# Designing a helical binder for PilZ

A phenylalanine on one of the target's strands is the landmark of this site, with an isoleucine, a leucine and a proline nearby and charged residues around the rim. The target is the pilus assembly protein PilZ from Cellvibrionales, and the binder is a 93-residue miniprotein. All structures and binding outcomes here are computational estimates, and none has been measured.

Target sequence: MKNNGGGIRSGILNLSLQSVEELYSCYMPFLKNSGLFIPTRKQFSLGDDVFVLLELLEETDKIPLTGKIVWISPVGSSGHRRQGVGIEFPDETSEMLVSKIETHLAGLLSSDRPTYTL

Starting binder: QEDAERFLAIITREAFEFLEAVAENEEEFEEEGDDEDAEEYRADAIEVLEAFLNAFDKYGGARGSRGSLSDEELEELRRELPEYKDFFERLAQ

Modelled complex:
């Protein structure tokens, strides 16, 4: 009920990214506002709003952010994909979050390395 | 610089929206009487609030987070959220 209670907007997801490779694997630059894939077994519906607490590499301050579920990878996902959900950044925060993330990635975005999504 | 001021405005709006969501969930937990789910949610919510406090410190400078939220909005939320009084006390510093 609570995780999928039809519009519960207070879902909280934790994402801890401990390496640049993991950040790259979770980053979804192909979305309009970009976004992050969050490995989780929690159940959500497309369109749900969620709050995310992001631990980014060795940064000491965790980053609170919001997102909207736009991607669901179910249990048993194959290849490099993992079970979890993808969130898209809000219009008003996208530029800030993208700038922060891409500073850490330092050009990895041009690689053909597989990710957890595309 | 300009980015820091924009970040402060954004995180302030996000914090207010989060607090409103917390108030809705606390009301729902009270109606359902599910103390275990409520306690688990509160632990997660406290971590998010800590992250907001740290962000306010990082980007707020001399203005602090109080300058970003109206006193009336904060007092209303404080009354609605007695379980989170520690956050409101720290925010007022």
């Amino acid at each position: 009920m609570k995780n999928n209670g039809g519009g519960i907007r207070s879902g909280i997801l934790n994402l801890s990214l401990q390496s640049v490779e993991e950040l790259y694997s979770c980053y979804m630059p192909f979305l309009k506002n970009s976004g992050l894939f969050i490995p989780t077994r929690k159940q959500f519906s497309l369109g749900d709003d969620v709050f995310v607490l992001l631990e980014l590499l060795e940064e000491t301050d965790k980053i609170p952010l919001t997102g909207k579920i736009v991607w669901i990878s179910p249990v048993g996902s194959s290849g490099h994909r993992r079970q979890g959900v993808g969130i898209e950044f809000p219009d008003e925060t996208s530029e800030m979050l993208v700038s922060k993330i891409e500073t850490h990635l330092a050009g990895l975005l041009s690689s053909d390395r597989p990710t957890y999504t595309l | 610089q300009e980015d820091a001021e924009r970040f402060l405005a954004i995180i302030t709006r996000e914090a207010f929206e989060f607090l409103e969501a917390v108030a809705e969930n606390e009301e729902e937990f009270e109606e359902e009487g599910d103390d275990e789910d409520a306690e688990e949610y509160r632990a997660d919510a406290i971590e998010v609030l800590e992250a907001f406090l740290n962000a306010f410190d990082k980007y707020g400078g001399a203005r602090g987070s109080r300058g970003s939220l109206s006193d009336e909005e904060l007092e209303e939320l404080r009354r609605e959220l007695p379980e989170y009084k520690d956050f409101f006390e720290r925010l007022a510093q």

Binder helix 1 lies against target F51, I12, T66, T93 and M96, while helix 2 covers I12, L53, K62 and P64. Each mutant is compared with the template, meaning the best design so far. Swaps always refer to binder residues.

## The end of helix 1 and the proline contact

F29E with D34Q leaves the binder's predicted hold on the target much looser. Neither F29 in helix 1 nor D34 in the following loop has a steady target contact, yet the mutant has no reliable docked pose. The contacts don't explain this.

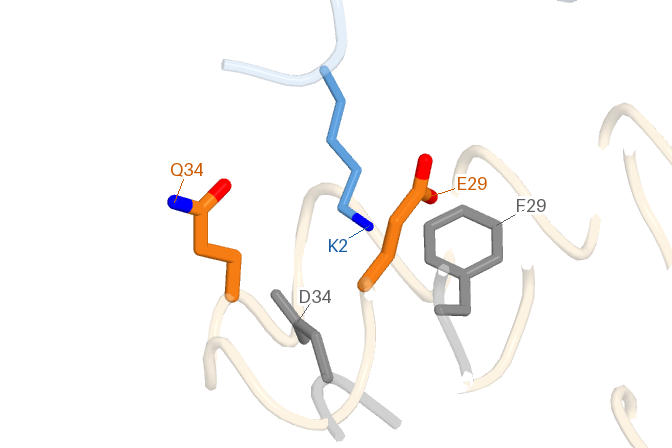
F29E and D34Q are laid onto the earlier pose near target K2, with old side chains gray, new ones orange and target residues blue. In every panel, a dashed line is a polar contact in that particular model; the text follows the consensus of the predictions, so the two can differ.

The binder is next changed by F52L, and what follows is a large predicted impairment. F52 on helix 2 rests against target P64, and with leucine no convincing complex forms. Aromatic rings stack well on proline, so the flat face is probably what leucine fails to replace.

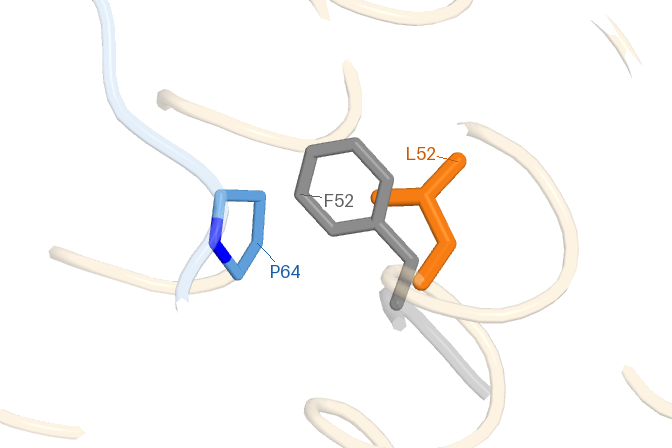
F52L is shown beside target P64.

## Helix 1 along the strands

Here's the takeaway for F18M with E32K: predicted binding deteriorates. M18 still meets target I12 and F51, as the phenylalanine did, and K32 only grazes target G5 and G6. The binder picks up packing on target I8 and E92, but its A21 leaves F51 and its A51 leaves K62. Flexible methionine may be a poorer partner than a ring, though the loop's charge reversal could also contribute.

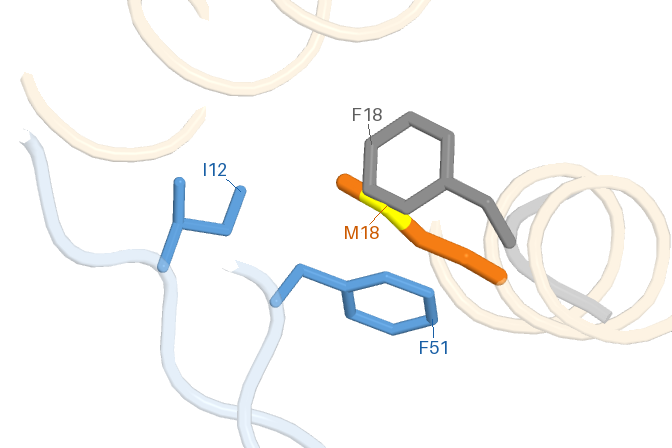
F18M is shown with target I12 and F51.

R6K may leave the binder about as potent as the template, by the prediction. R6 forms a salt bridge with target E95, whereas K6 finds no steady partner. That bridge appears dispensable, as exposed ion pairs often are.

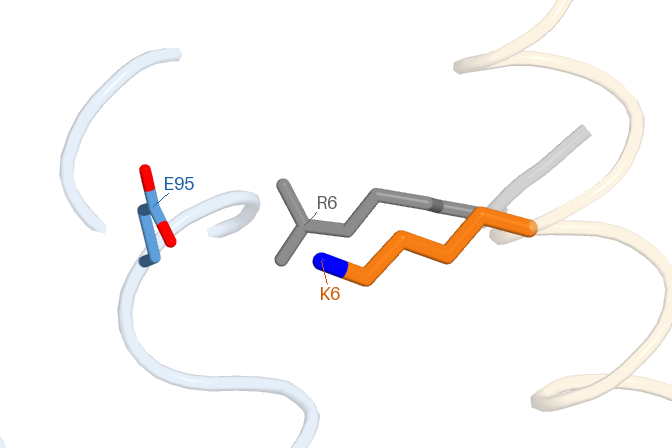
R6K is shown near target E95.

The predicted affinity of the E17K, F18I mutant comes out far behind. In the template, E17 just brushes target F51 while F18 lies against both F51 and I12. The mutant cannot be placed with confidence. A shorter, branched isoleucine may not span that patch, but the new lysine's effect can't be separated out.

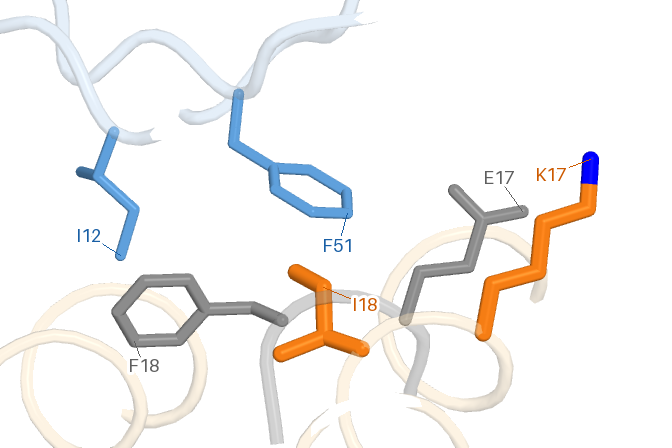
F18I and E17K are shown with target I12 and F51.

E14S with A21I leaves the modelled grip far weaker. E14 packs against target T66 and hydrogen-bonds to it, and A21 sits against target F51. No dependable pose remains. Serine may be too short to reach the threonine, or isoleucine too bulky for the alanine's space.

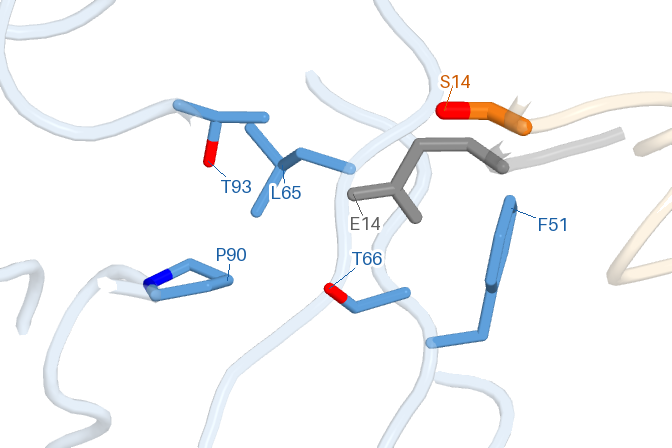
E14S is shown among target F51, L65, T66, P90 and T93.

## Contacts across both helices

Changing the binder by F29Q and E47I brings a severe predicted impairment. F29 has no stable partner, but E47 on helix 2 lies on target L53 and forms a salt bridge with K62. Isoleucine cannot supply that charge, and the docking becomes uncertain. Either swap could be responsible.

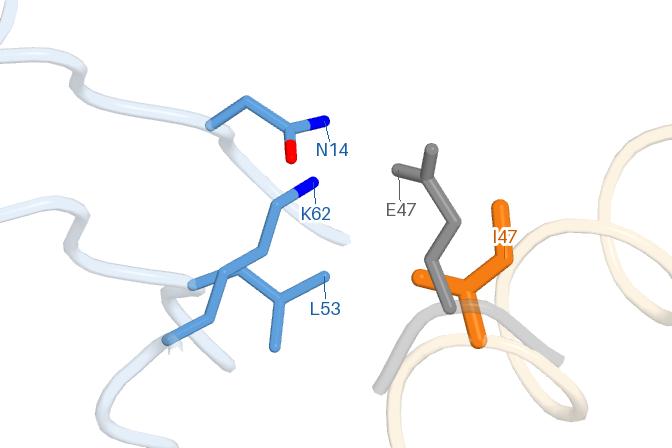
E47I is shown with target N14, L53 and K62.

For E14Q with Y41M, the takeaway is that computed binding deteriorates sharply. The swaps alter E14, the partner of target T66, and remove the Y41 ring from target I12, leaving no credible pose. Glutamine keeps glutamate's length, so the missing charge or the missing ring may matter. Both E14 mutants carry a second swap, which limits what they say about this position.

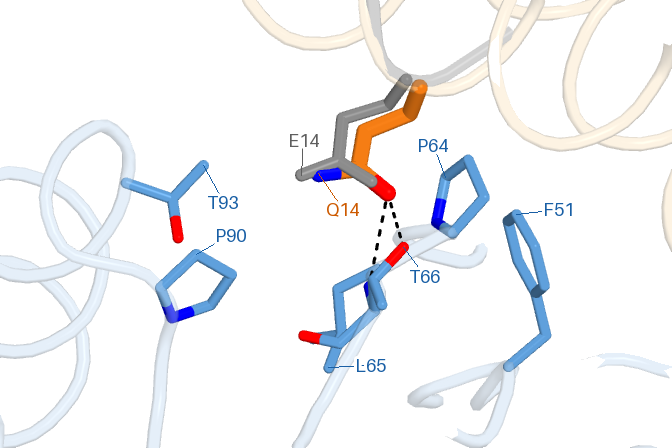
E14Q is shown among target F51, P64, L65, T66, P90 and T93.

F7L with A51L is predicted to render the binder much less potent. F7 leans on target M96, and the binder's A51 fits against target K62 and P64. The mutant has no well-defined binding mode. One swap shrinks a hydrophobic contact and the other adds bulk at a close approach, and either might be costly.

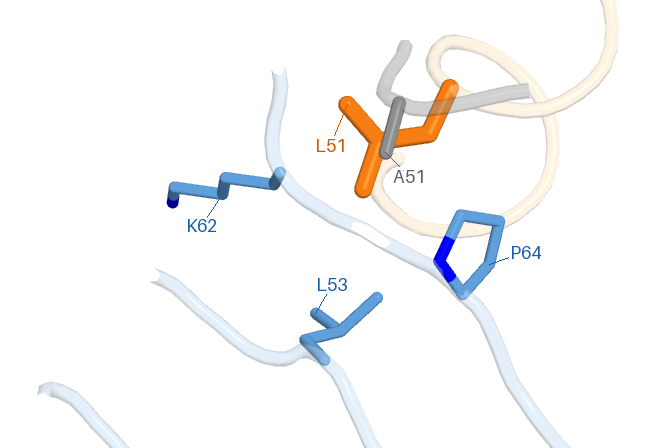
A51L is shown with target L53, K62 and P64.

The expected affinity of F29A alone comes out far behind the template's. Although F29 has no steady target contact here, trimming it leaves no trustworthy complex. Glutamate, glutamine and alanine now all accompany that result, so the ring may support the binder's own fold near the end of helix 1.

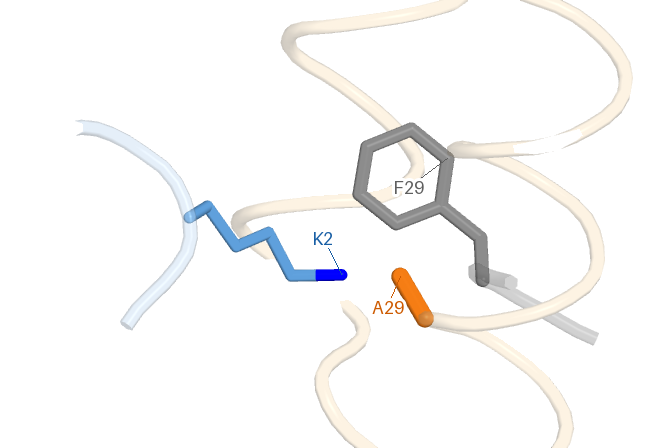
F29A is laid onto the earlier pose near target K2.

E47I by itself leaves the predicted hold much looser. The template's contacts with target L53 and K62 give way to an unreliable pose, so this swap is damaging even with F29 intact. A plausible reading is that the lysine's neighborhood suits a flexible acid better than a branched hydrophobe, which is also less comfortable in a helix.

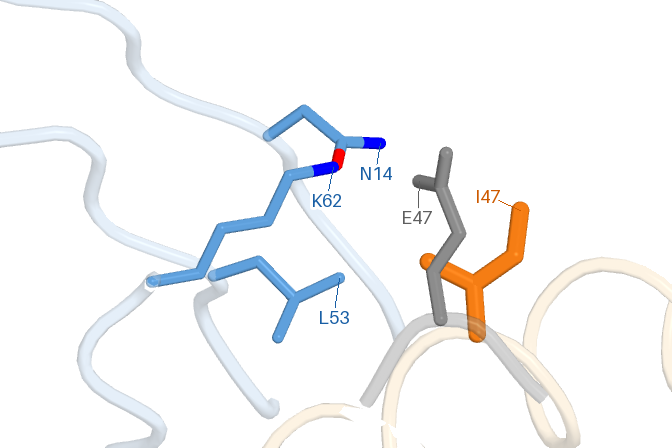
E47I, as a single swap, is shown beside target N14, L53 and K62.

## The edges of the site

The binder is changed by A55L, and predicted binding is enhanced. A55 on helix 2 has no steady contact, whereas leucine reaches target D61 and P64, apparently filling unused space beside the proline. Binder E14 adds packing on L65 and a hydrogen bond to the T66 backbone, and binder E40 pairs with target K42. Meanwhile, binder A21 loses F51 and A51 loses K62. This mutant becomes the template.

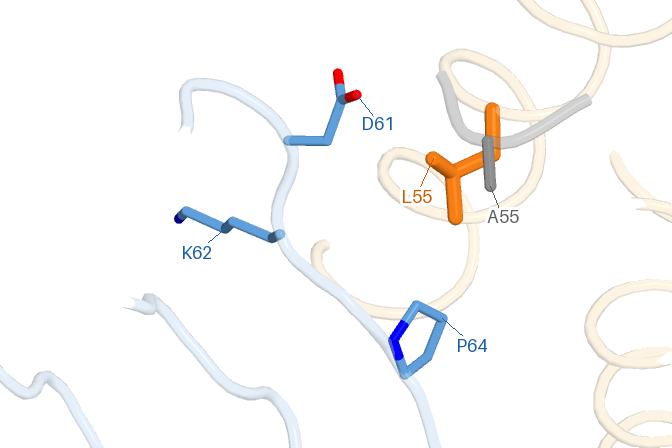
A55L is shown with target D61, K62 and P64.

The takeaway for E28R is that modelled binding holds steady. E28 in helix 1 has no regular partner, and arginine only skims target N4. The pose shifts, and binder R13 loses its salt bridge to target E92. With no net benefit, the template keeps E28.

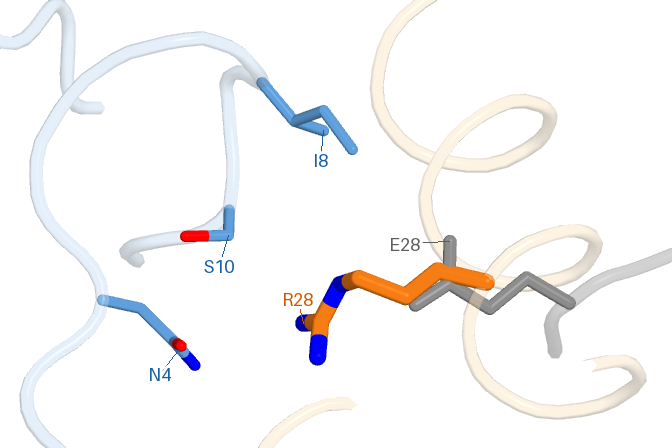
E28R is shown near target N4, I8 and S10.

F7Y with F18I is expected to render the binder far less potent. F7 normally contacts target M96, and F18 covers I12 and F51, but this mutant docks without confidence. F18I is common to two such mutants, which casts suspicion on it without isolating it. Tyrosine's hydroxyl could also be awkward in a hydrophobic contact.

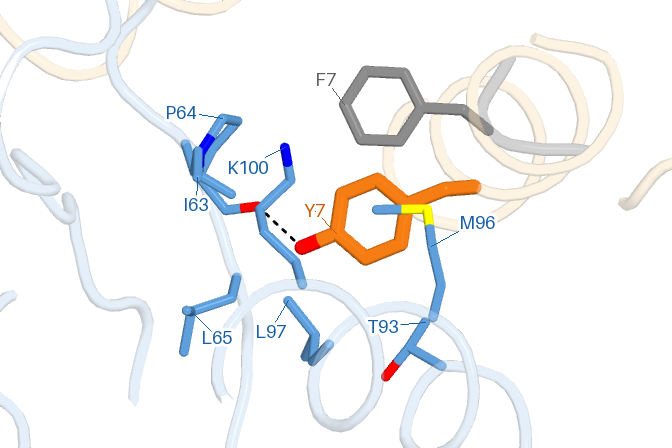
F7Y is shown among target I63, P64, L65, T93, M96, L97 and K100.

The predicted affinity of the I10V, K58R mutant comes out ahead. V10 keeps isoleucine's contacts with target T93 and M96, and R58 on helix 2 keeps lysine's packing and salt bridge with target D61. What is new is binder F7 against target K100. The smaller valine may let helix 1 settle, or arginine may engage the aspartate better. Neither is tested alone, and both go into the template.

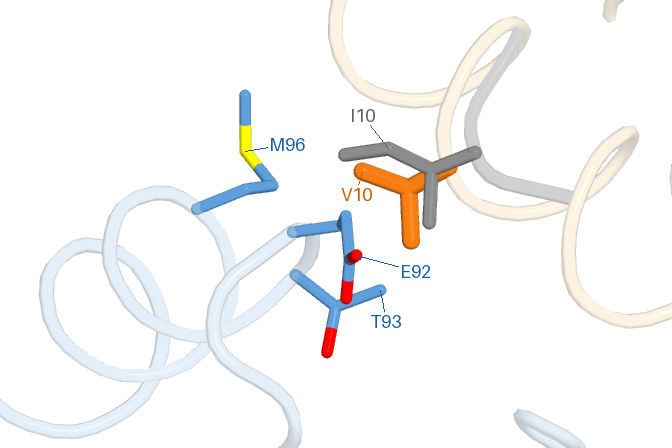
I10V is shown with target E92, T93 and M96.

## The middle of helix 2

E40M with A51K leaves the computed hold far looser. Methionine cannot maintain E40's salt bridge to target K42, and lysine puts length and positive charge where A51 meets target K62 and P64. No reliable pose emerges. Together with A51L, this suggests that position 51 has little room, though both come with other swaps.

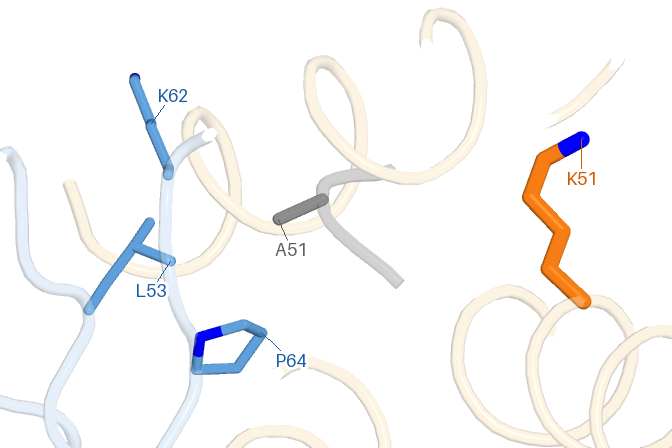
A51K is laid onto the earlier pose beside target L53, K62 and P64.

Changing the binder by A45V impairs predicted binding. Valine, like alanine, makes only a glancing contact with target I12. Binder E47 regains L53 and K62, but F7 loses target I63 and K100, and F29 loses the contact it has by now with target R9. The branched side chain may disturb how the helices sit, pulling helix 1 out of its contacts.

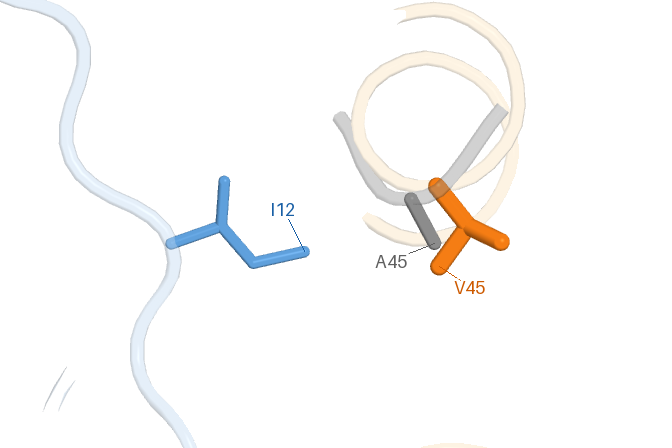
A45V is shown next to target I12.

## The assembled interface

The best design carries I10V, A55L and K58R. It is predicted to bind far better than the start, with a confidently modelled interface.

Final binder: QEDAERFLAVITREAFEFLEAVAENEEEFEEEGDDEDAEEYRADAIEVLEAFLNLFDRYGGARGSRGSLSDEELEELRRELPEYKDFFERLAQ

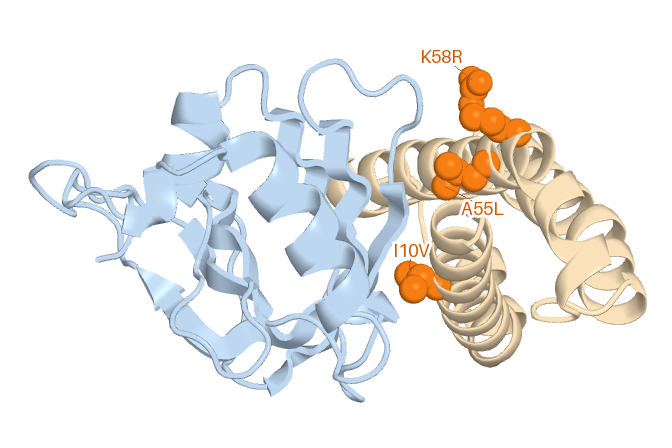
The whole final complex is shown with the target pale blue, the binder pale orange and the side chains that differ from the start as orange spheres.

The predictions favor hydrophobic coverage of target I12, F51 and P64, supplied by aromatic binder residues F18, Y41 and F52 together with V48 and L55. Single swaps give the clearest support to the ring at 52 and the leucine at 55. Toward target T93, M96 and K100, the favored arrangement is F7 with a compact V10.

Around that core, the models retain binder E14 hydrogen-bonded to target T66, acidic E40 and D44 facing K42, E32 facing R9, and arginines at 13 and 58 facing E92 and D61. The bridge from binder R6 appears optional.

The predictions argue against enlarging A45 and, less directly, A51 or replacing the F18 ring. They also disfavor isoleucine at 47, although E47 has no steady contact in the final model, and removing the F29 ring, although it starts without a target partner.